# A nanobody against a NUDIX hydrolase, one change at a time

The target is a NUDIX hydrolase from Pseudomonadota.

Target sequence: MSKNEIDVGQIRRWFDKIDARKGIGQELYLAISQMTPSVNVDLIIKSPDDTSTLLTWRDDQYYGPGWHVPGGVIRFKEKMIERVYKVAITEFNRDLVEVNGPVGFHEMFNHTRDVRGHFVSFVFSVKFNKPPDPSLEVISEPFNGGWCWFDSCPNELIPNQAALKKYL

Starting nanobody sequence: QVQLQESGGGLVQPGGSLRLSCAASGSIFSFLAMGWYRQDPGKGRELVALIRNGGGTSYAGSVKGRFTISRDNAKNTVYLEMSSLKPEDTAVYYCNAERRGVGKYTDEFWGQGTQVTVSS

Folding the sequences together gives this model.
């Protein structure tokens, strides 16, 4: 074997030790993310009267603090609808009474880096089974994990979600 | 590496009570949520109860009012208090934890499971 030759057989043997359904860890996720697109779901959470969209404030390591459309990376052999419900439960402690979708999709390419450089996201329009937790409502100063209803796209939507503006 | 260890399962008569514990090998403060799933043989795992880092809880409809999830951050442990147990609650119960990673990626951690059997 030459000094610089990649041993694909050994790579496959290492991967055989991984149960991807149980999570693969952030470091392995980052490594794989430079070789294949990540597939996401994004949740357009509508108010009961369809006039507003719920966003969350998050301190993002790469884009800085800002409003986010909530969503999640789909795991290996996870159905996208399963991830939609999981995001609602784990991020908001809510079930969903309406799930419409996918209503669209978007592709995102980061042209300056390969790690997390390519996403395909499926967009779902959803509604909670009951009002969001009022203790997490942002009234004035945003905080990590806070939420707010928006009638239109806020200026502080994180830049990498610009393609989602048409749903807001 | 986070490790989760369940305990407290066993055999109980209908109407009985059990307390399940899930001990984590590290601080649970950083998790988005921890909770309990259960699985019948040959079926997928279903959510039973969830507790978020902020304290909010969620329950499956079939256990609401009978089960209570709680946590002790000092002991890095999550509990499931099960009362008024029914034969349909028989399953392997798994502890689960979810931690936010980079972007929209999340890590999940699972315990090995503990058997609960409700025998009529």
């Amino acid at each position: 074997m030459s000094k610089n030759e990649i041993d694909v057989g050994q790579i496959r043997r290492w991967f055989d030790k991984i149960d991807a359904r149980k999570g693969i860890g952030q470091e392995l996720y980052l490594a794989i993310s430079q070789m294949t697109p990540s597939v996401n779901v994004d949740l357009i959470i509508k108010s009961p009267d369809d006039t507003s969209t719920l966003l969350t404030w998050r301190d993002d390591q790469y884009y800085g603090p800002g409003w986010h459309v909530p969503g999640g990376v789909i795991r290996f052999k996870e159905k996208m609808i399963e991830r939609v419900y999981k995001v609602a439960i784990t991020e908001f402690n809510r079930d969903l009474v309406e799930v419409n979708g996918p209503v669209g999709f978007h592709e995102m390419f980061n042209h300056t880096r390969d790690v997390r450089g390519h996403f395909v996201s499926f967009v779902f329009s959803v509604k909670f089974n009951k009002p969001p937790d009022p203790s997490l409502e942002v009234i004035s100063e945003p905080f990590n994990g806070g939420w707010c209803w928006f009638d239109s796209c806020p200026n502080e939507l994180i830049p990498n979600q610009a393609a989602l503006k048409k749903y807001l | 590496q986070v490790q989760l260890q369940e305990s407290g399962g066993g055999l109980v008569q209908p109407g009985g009570s059990l307390r399940l514990s899930c001990a984590a090998s590290g601080s649970i403060f950083s998790f988005l949520a921890m909770g309990w799933y259960r699985q019948d043989p040959g079926k997928g795992r279903e959510l039973v109860a969830l507790i978020r880092n902020g304290g909010g809880t969620s329950y499956a409809g079939s256990v609401k009012g009978r089960f209570t999830i709680s946590r002790d951050n000092a002991k890095n442990t999550v509990y499931l208090e099960m009362s008024s147990l029914k034969p349909e609650d028989t399953a392997v119960y798994y502890c689960n934890a979810e931690r936010r990673g980079v972007g929209k990626y999340t890590d999940e951690f699972w315990g090995q499971g503990t058997q609960v059997t409700v025998s009529s």

Every structure and every binding effect described here is a computer prediction, not a laboratory measurement. Residues are numbered sequentially along each chain as shown.

1. The first design combines three changes to the starting nanobody: Ala33Val in CDR1, and Lys104Arg and Glu108Asp in CDR3. Ala33 packs against the target's Thr90. Lys104 forms a salt bridge with the target's Asp42, hydrogen-bonds to the backbone of Val69, lies against Gly71 and Gly72, and pairs backbone to backbone with Val73. Glu108 forms salt bridges with the target's Arg75 and Lys86. What does the trio do to affinity for the target?

Prediction: it raises it, by a large margin, so all three changes are carried forward. Arg104 keeps every contact Lys104 had, Asp108 keeps only the salt bridge with Arg75, and Val33 now rests on Lys86. The whole pose also shifts, and the binder's Glu98 gains a salt bridge with Arg75. That extra ion pair may help, but nothing here separates the three changes.

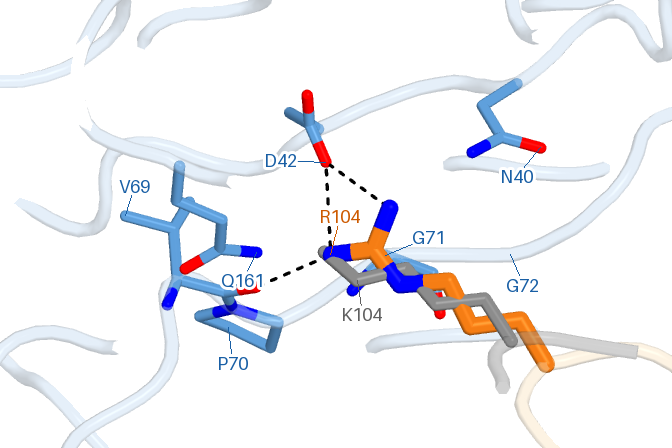
Close-up of Lys104Arg, with the old side chain in gray, the new one in orange and the target's Asn40, Asp42, Val69, Pro70, Gly71, Gly72 and Gln161 in blue. Only one of the repeated predictions is pictured each time, with dashes for its possible hydrogen bonds; some don't hold up in repeat predictions, and the text doesn't count them.

2. The next design makes one change to the best design so far, Asp108Arg in CDR3. Asp108 holds a salt bridge with the target's Arg75. How would you characterise the effect on binding to the target?

Prediction: unfavourable; binding suffers badly, and the best design so far stands. The model no longer settles on a trustworthy pose, so the new contacts can't be read. A likely reason is charge: an acid facing Arg75 has become a second arginine, which should repel it.

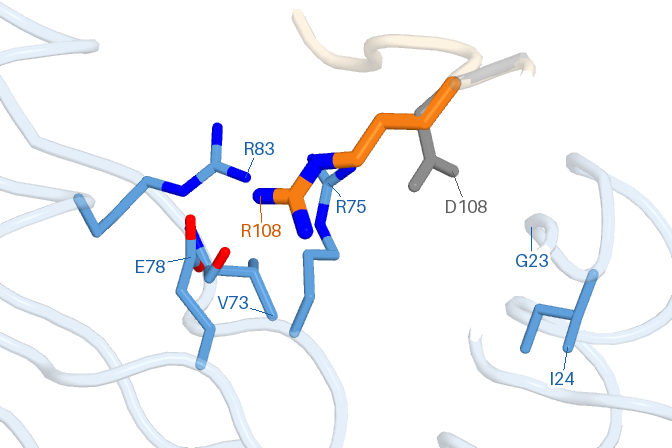
Close-up of Asp108Arg, the variant laid onto the earlier design's pose, with the target's Gly23, Ile24, Val73, Arg75, Glu78 and Arg83.

3. This design makes three changes to the best design so far: Val33Ala, Ser58Arg and Arg104Lys. Two of them restore starting residues. Val33 packs on the target's Lys86. Ser58, in CDR2, hydrogen-bonds to the target's Asp95 and packs against it. Arg104 has the Asp42 salt bridge, the bond to the Val69 backbone, the two glycines and the pairing with Val73. Gain, loss or no change?

Prediction: loss, and a large one; none of the three is kept. Again there is no reliable pose from which to read contacts. An arginine at 58 could in principle suit the acidic Asp95, yet the combination fails, and the trial can't say which change is responsible.

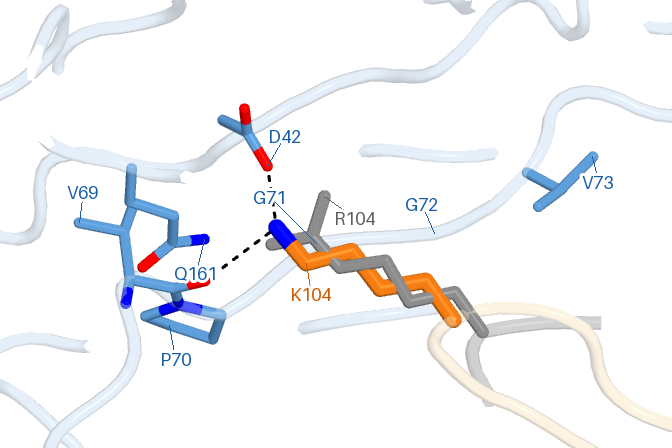
Close-up of Arg104Lys, with the target's Asp42, Val69, Pro70, Gly71, Gly72, Val73 and Gln161.

4. Here the single change is Ser58Asn in CDR2. In the best design so far, Ser58 hydrogen-bonds to the target's Asp95 and packs on it. What is the consequence for target engagement?

Prediction: probably much weaker engagement, so Ser58 stays. Asn58 loses Asp95 and only grazes the target's Tyr85. Meanwhile the binder's Arg52 and Arg100 pick up hydrogen bonds to the backbones of Asn93 and Thr90. These contacts don't explain so large a drop.

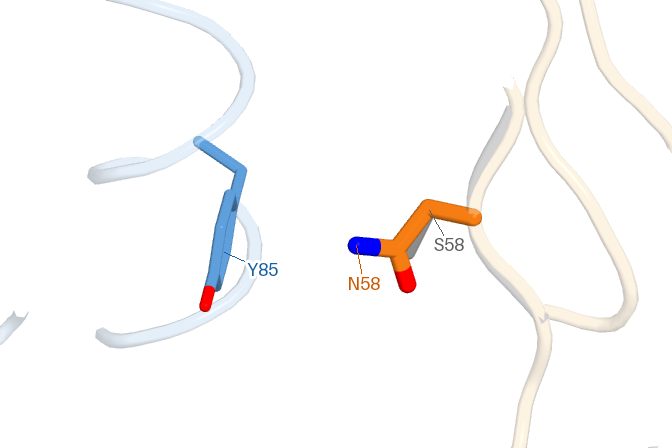
Close-up of Ser58Asn, the old binder laid onto the new pose, with the target's Tyr85.

5. Leu32Arg puts a long, positively charged side chain in CDR1. Leu32 packs on the target's Thr90 in the best design so far. What does this change do to affinity for the target?

Prediction: it lowers it, by a large margin, and Leu32 is retained. Arg32 does find a partner, a salt bridge with the target's Glu91. But the pose shifts, and the binder's Glu98 loses its salt bridges with Arg75 and Arg83, while Leu50 leaves Lys86. The likely reading is that one new ion pair doesn't repay the ones it displaces.

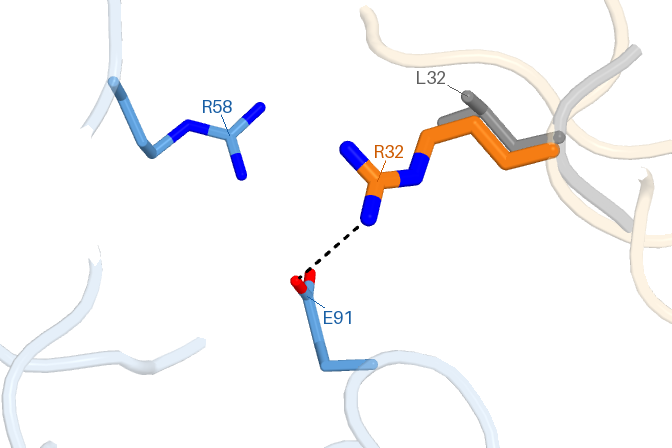
Close-up of Leu32Arg, the old binder laid onto the new pose, with the target's Arg58 and Glu91.

6. Arg52Ala trims a CDR2 side chain almost to nothing. Arg52 hydrogen-bonds to the backbones of the target's Ile89 and Thr90 and packs on Ile89, Thr90 and Asn93. How would you characterise the effect of losing it?

Prediction: favourable; binding improves clearly, and Arg52Ala joins the best design so far. Ala52 still packs on Ile89 and Asn93, and the backbones of the binder's Gly54 and Gly55 now hydrogen-bond to Asn93. A plausible reason is size: with the bulky arginine gone, the glycine loop may have room to settle against the target.

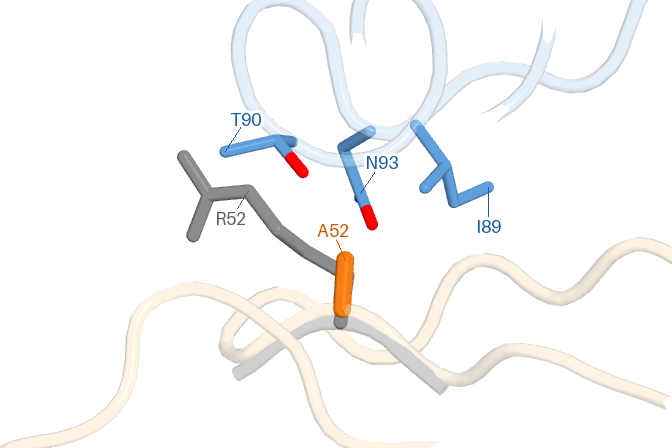
Close-up of Arg52Ala, with the target's Ile89, Thr90 and Asn93.

7. Val102Asn swaps a greasy CDR3 side chain for a polar one. Val102 makes a backbone hydrogen bond to the target's Gln26 and packs on Gln26, Leu30 and Arg116. Gain, loss or no change?

Prediction: no change to speak of, so Val102 remains. Asn102 gives up the packing but keeps the backbone bond to Gln26. That bond doesn't depend on the side chain, which may be why the swap costs so little.

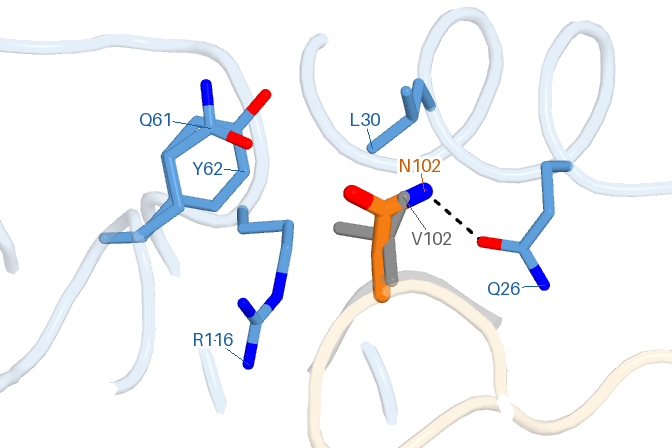
Close-up of Val102Asn, with the target's Gln26, Leu30, Gln61, Tyr62 and Arg116.

8. Three changes arrive together: Gly56Asp in CDR2, and Val102Ile and Tyr105Asp in CDR3. The backbone of Gly56 hydrogen-bonds to the target's Asn93. Val102 has its Gln26 bond and its packing on Gln26, Leu30 and Arg116. Tyr105 packs on the target's Ile24, Tyr29, Val73 and Arg75, with a backbone bond to Gln26. What is the consequence for target engagement?

Prediction: probably weaker engagement, and none of the changes is kept. Asp56 gains salt bridges with Arg94 and Lys130, and Asp105 gains one with Arg75. Against that, the glycine loop's backbone bonds to Asn93 disappear, and Ile102 moves away to Arg58 and Gly145. The new charge pairs seem not to cover those losses, though the share of each change is unknown.

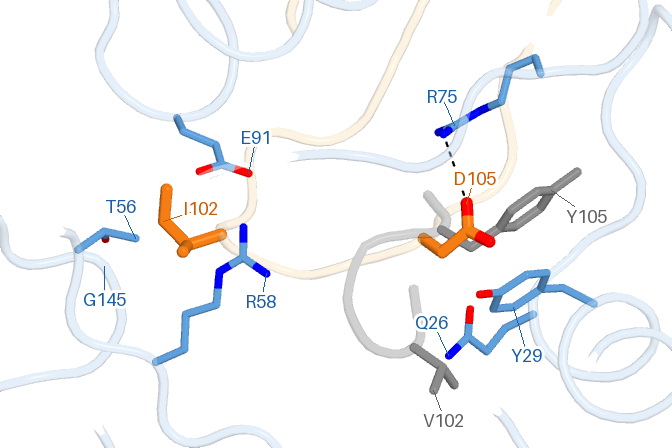
Close-up of Tyr105Asp and Val102Ile, with the target's Gln26, Tyr29, Thr56, Arg58, Arg75, Glu91 and Gly145.

9. Arg104Asn tests the CDR3 arginine alone. In the best design so far, Arg104 bridges to the target's Asp42, bonds to the Val69 backbone, packs on Gly71 and Gly72, and pairs through its backbone with Val73. What does the change do to affinity for the target?

Prediction: it leaves it about the same, so Arg104 stays in place. Asn104 loses Asp42 and Val69 but hydrogen-bonds to the target's Arg116. It also keeps the two glycines and the backbone pairing with Val73, and those retained contacts may be what holds binding steady.

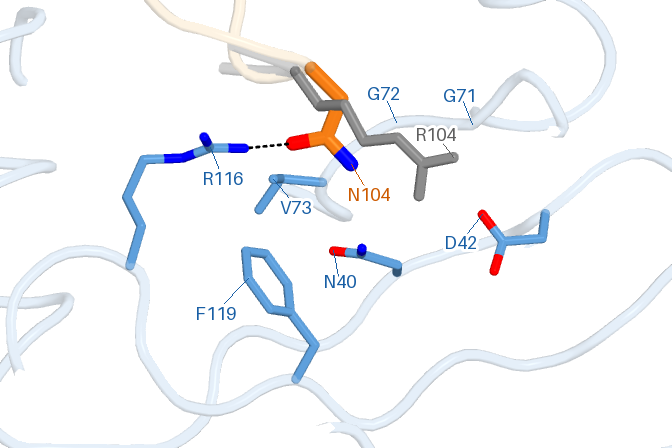
Close-up of Arg104Asn, with the target's Asn40, Asp42, Gly71, Gly72, Val73, Arg116 and Phe119.

10. Arg100Asn removes a positive charge from CDR3. Arg100 makes only glancing contact with the target's Glu91. How would you characterise the effect on binding to the target?

Prediction: neutral; binding is essentially unaltered, and Arg100 is kept. Asn100 has no lasting contact with the target. Nearby, the binder's Tyr105 and Asp107 lose some contacts with Ile24 and Gln26, while Val102 gains Tyr29. Since Arg100 contributes so little contact to begin with, there is probably little to lose.

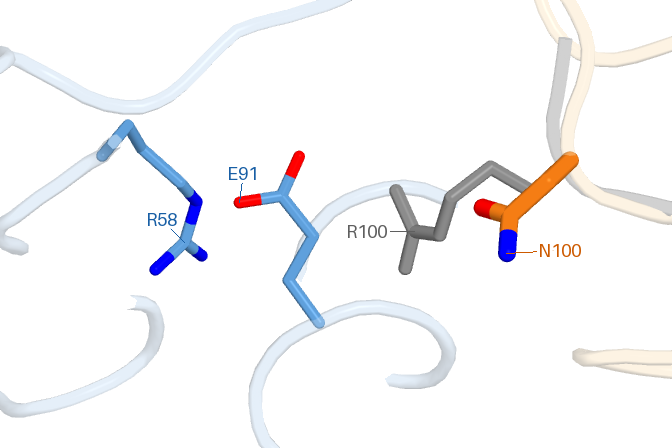
Close-up of Arg100Asn, with the target's Arg58 and Glu91.

11. Ser58Tyr puts a large aromatic ring in CDR2, where Ser58 hydrogen-bonds to the target's Asp95 and packs on it. Gain, loss or no change?

Prediction: no change worth counting, so the serine stays. Tyr58 leaves Asp95 and packs instead on the target's Tyr85 and Ile89. The likely explanation is a trade, with aromatic and greasy contact standing in for a polar one.

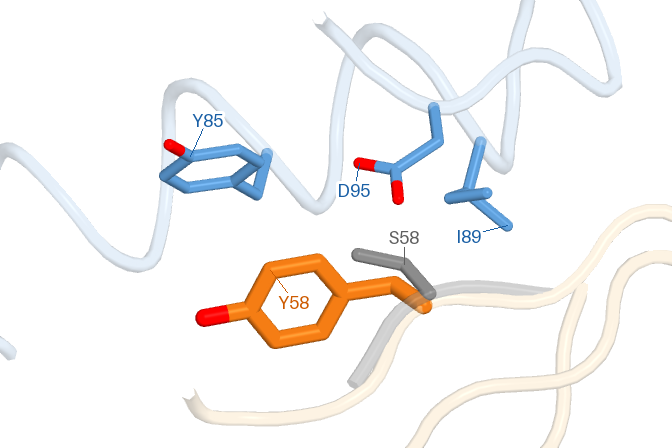
Close-up of Ser58Tyr, with the target's Tyr85, Ile89 and Asp95.

12. Asp107Gln replaces an acid in CDR3 with a longer, neutral side chain. Asp107 hydrogen-bonds to the target's Gln26, including its backbone, and packs against it. What is the consequence for target engagement?

Prediction: probably no real change in engagement, and Asp107 is kept. Gln107 still packs on Gln26 but loses the hydrogen bonds, and the binder's Tyr105 lets go of Ile24. These polar contacts appear to add little to the predicted binding.

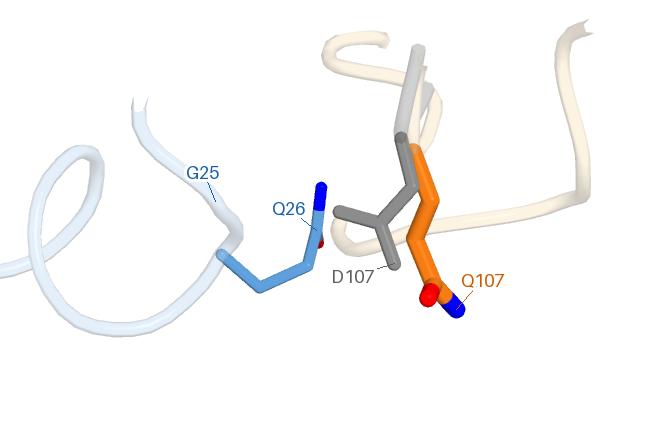
Close-up of Asp107Gln, with the target's Gly25 and Gln26.

13. Another trio: Gly56Gln in CDR2, with Glu98Ile and Arg104Met in CDR3. Gly56 offers its backbone bond to the target's Asn93. Glu98 forms salt bridges with Arg75, Arg83 and Lys86 and packs on Lys86. Arg104 has its Asp42 bridge, its Val69 bond, the two glycines and the Val73 pairing. What do these changes do together to affinity for the target?

Prediction: they lower it, by a large margin, and all three are dropped. Gln56 finds Asn93, Arg94 and Asn129, and Met104 keeps Gly72 and the Val73 pairing. Ile98, however, only brushes Lys86 and Thr90. Replacing an acid among three positive target residues with a greasy side chain is a likely contributor, but the trial doesn't isolate it.

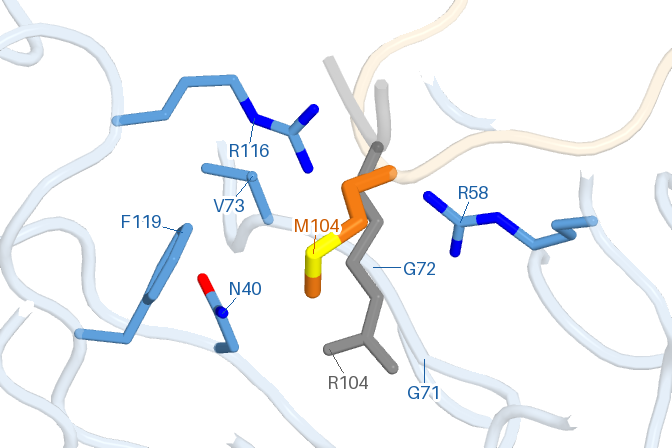
Close-up of Arg104Met, with the target's Asn40, Arg58, Gly71, Gly72, Val73, Arg116 and Phe119.

14. Thr57Ser shaves one methyl group from CDR2. Thr57 sits at the edge, in light contact with the target's Ile89 and Asp95. How would you characterise the effect on binding to the target?

Prediction: neutral; binding is much as before, and Thr57 remains. Ser57 has the same light contact with the same two residues. A small change at a marginal contact would be expected to matter little.

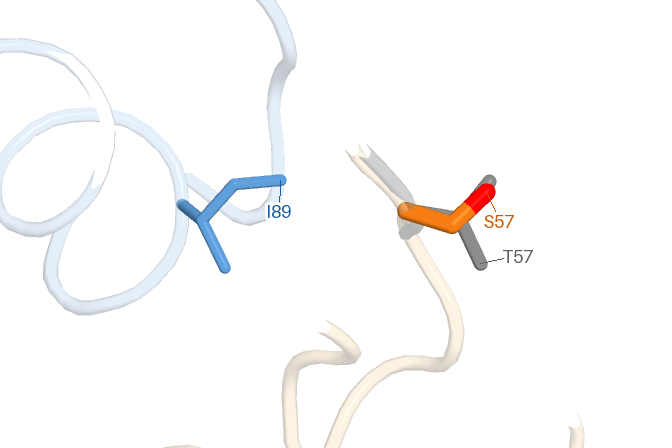
Close-up of Thr57Ser, with the target's Ile89.

15. Val102Tyr returns to the middle of CDR3 with a bulky aromatic side chain. Val102 has its backbone bond to the target's Gln26 and packs on Gln26, Leu30 and Arg116. Gain, loss or no change?

Prediction: no meaningful change, so the valine stays. Tyr102 keeps the backbone bond and the packing on Gln26 and Leu30, and loses only Arg116. As with asparagine here, the surviving backbone bond may explain the tolerance.

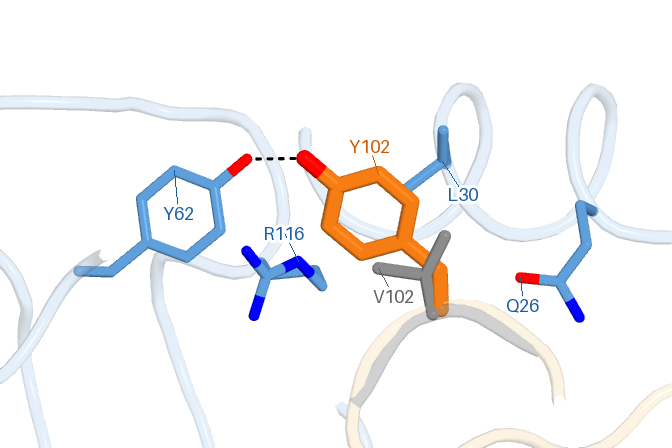
Close-up of Val102Tyr, with the target's Gln26, Leu30, Tyr62 and Arg116.

16. Ser58Ala removes the hydroxyl group that lets Ser58 hydrogen-bond to the target's Asp95. The serine also packs on Asp95. What is the consequence for target engagement?

Prediction: probably little or no change in engagement, and Ser58 is retained. Ala58 still packs on Asp95 without the hydrogen bond. That bond, then, seems to contribute little in this design.

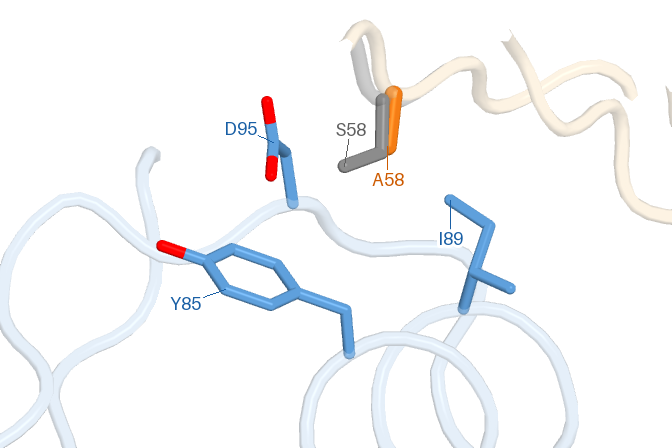
Close-up of Ser58Ala, with the target's Tyr85, Ile89 and Asp95.

17. Three changes again: Leu32Met in CDR1, with Arg104Ile and Tyr105Ser in CDR3. Leu32 packs on the target's Thr90. Arg104 has its contacts with Asp42, Val69, Gly71, Gly72 and Val73. Tyr105 packs on Ile24, Tyr29, Val73 and Arg75 and bonds through its backbone to Gln26. What do they do to affinity for the target?

Prediction: they lower it, clearly, and none is carried forward. Met32 has no steady contact. Ile104 packs on Tyr29, Val73, Arg116 and Phe119 but loses the backbone pairing with Val73, and Ser105 is left with a backbone bond to Arg75. The lost pairing and the lost aromatic ring are both reasonable suspects, and the trial can't choose between them.

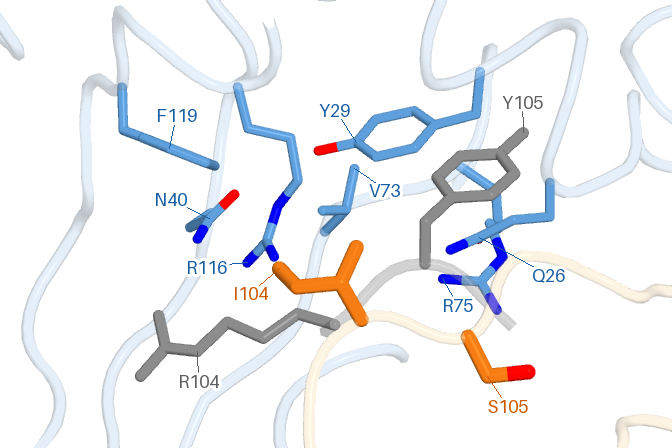
Close-up of Arg104Ile and Tyr105Ser, with the target's Gln26, Tyr29, Asn40, Val73, Arg75, Arg116 and Phe119.

18. Val33Gly strips the side chain from a CDR1 position. Val33 lightly touches the target's Lys86, Ile89 and Thr90. How would you characterise the effect on binding to the target?

Prediction: neutral; binding holds about level, and Val33 stays. Gly33 keeps only a faint contact with Thr90, while the binder's Leu50 reaches Tyr85 and Ser58 reaches Ile89. Those neighbouring contacts may make up for the little that is lost.

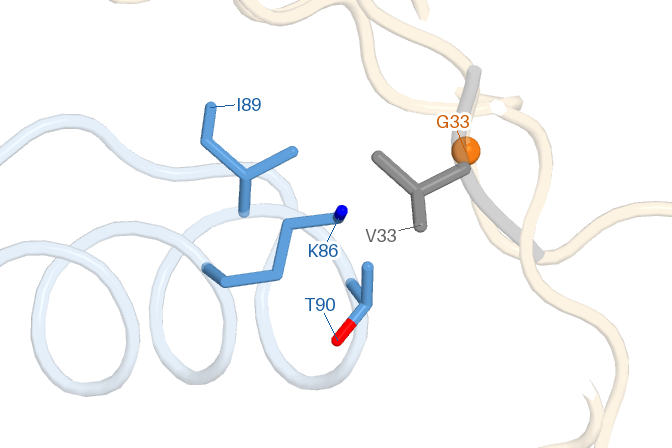
Close-up of Val33Gly, with the target's Lys86, Ile89 and Thr90.

The best design overall is therefore the one reached with Arg52Ala. It carries Ala33Val, Arg52Ala, Lys104Arg and Glu108Asp, and is predicted to bind far better than the starting nanobody.

Final nanobody sequence: QVQLQESGGGLVQPGGSLRLSCAASGSIFSFLVMGWYRQDPGKGRELVALIANGGGTSYAGSVKGRFTISRDNAKNTVYLEMSSLKPEDTAVYYCNAERRGVGRYTDDFWGQGTQVTVSS

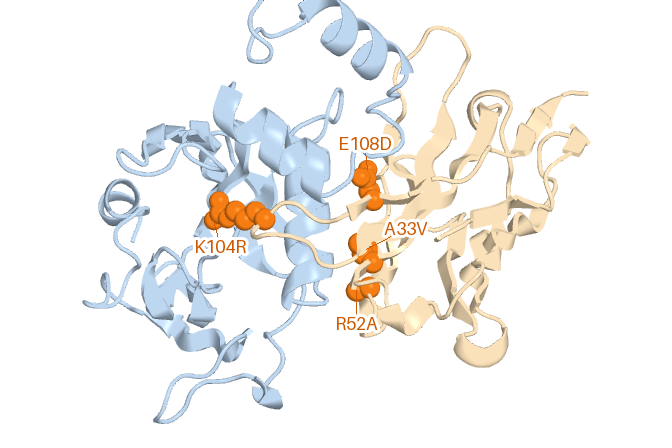
The whole final complex, with the target in pale blue, the binder in pale orange and the side chains that differ from the start as orange spheres.

What does this target want from a binder? The predictions favor acids in CDR3 facing its positive patch of Arg75, Arg83 and Lys86. Position 108 gives the clearest evidence, because arginine there is strongly unfavourable on its own. Glu98 touches all three positive residues, but its replacement was tried only alongside other changes.

At 104, arginine makes the fullest set of contacts, yet asparagine does about as well. The backbone pairing with Val73 may therefore matter more than the salt bridge with Asp42. Tyr105 fills a pocket of contacts around Ile24, Tyr29 and Val73. Keeping an aromatic there is sensible, though it was replaced only in combinations. Position 102 accepts valine, asparagine or tyrosine, all of which keep the backbone bond to Gln26.

In CDR2, the predictions favor a small residue at 52 and glycines at 54 to 56, whose backbones reach Asn93. Position 58 takes serine, alanine or tyrosine. Asparagine did badly there, before Arg52Ala was in place, for reasons the contacts don't reveal. In CDR1, leucine suits 32, and 33 needs little more than a small residue.

The main thing to avoid is a new positive charge at 108 or 32. It is also worth doubting any new salt bridge that comes at the expense of existing contacts. Positions 57, 100 and 107 tolerated the single changes tried, so they look like places to adjust other properties, not sources of stronger predicted binding.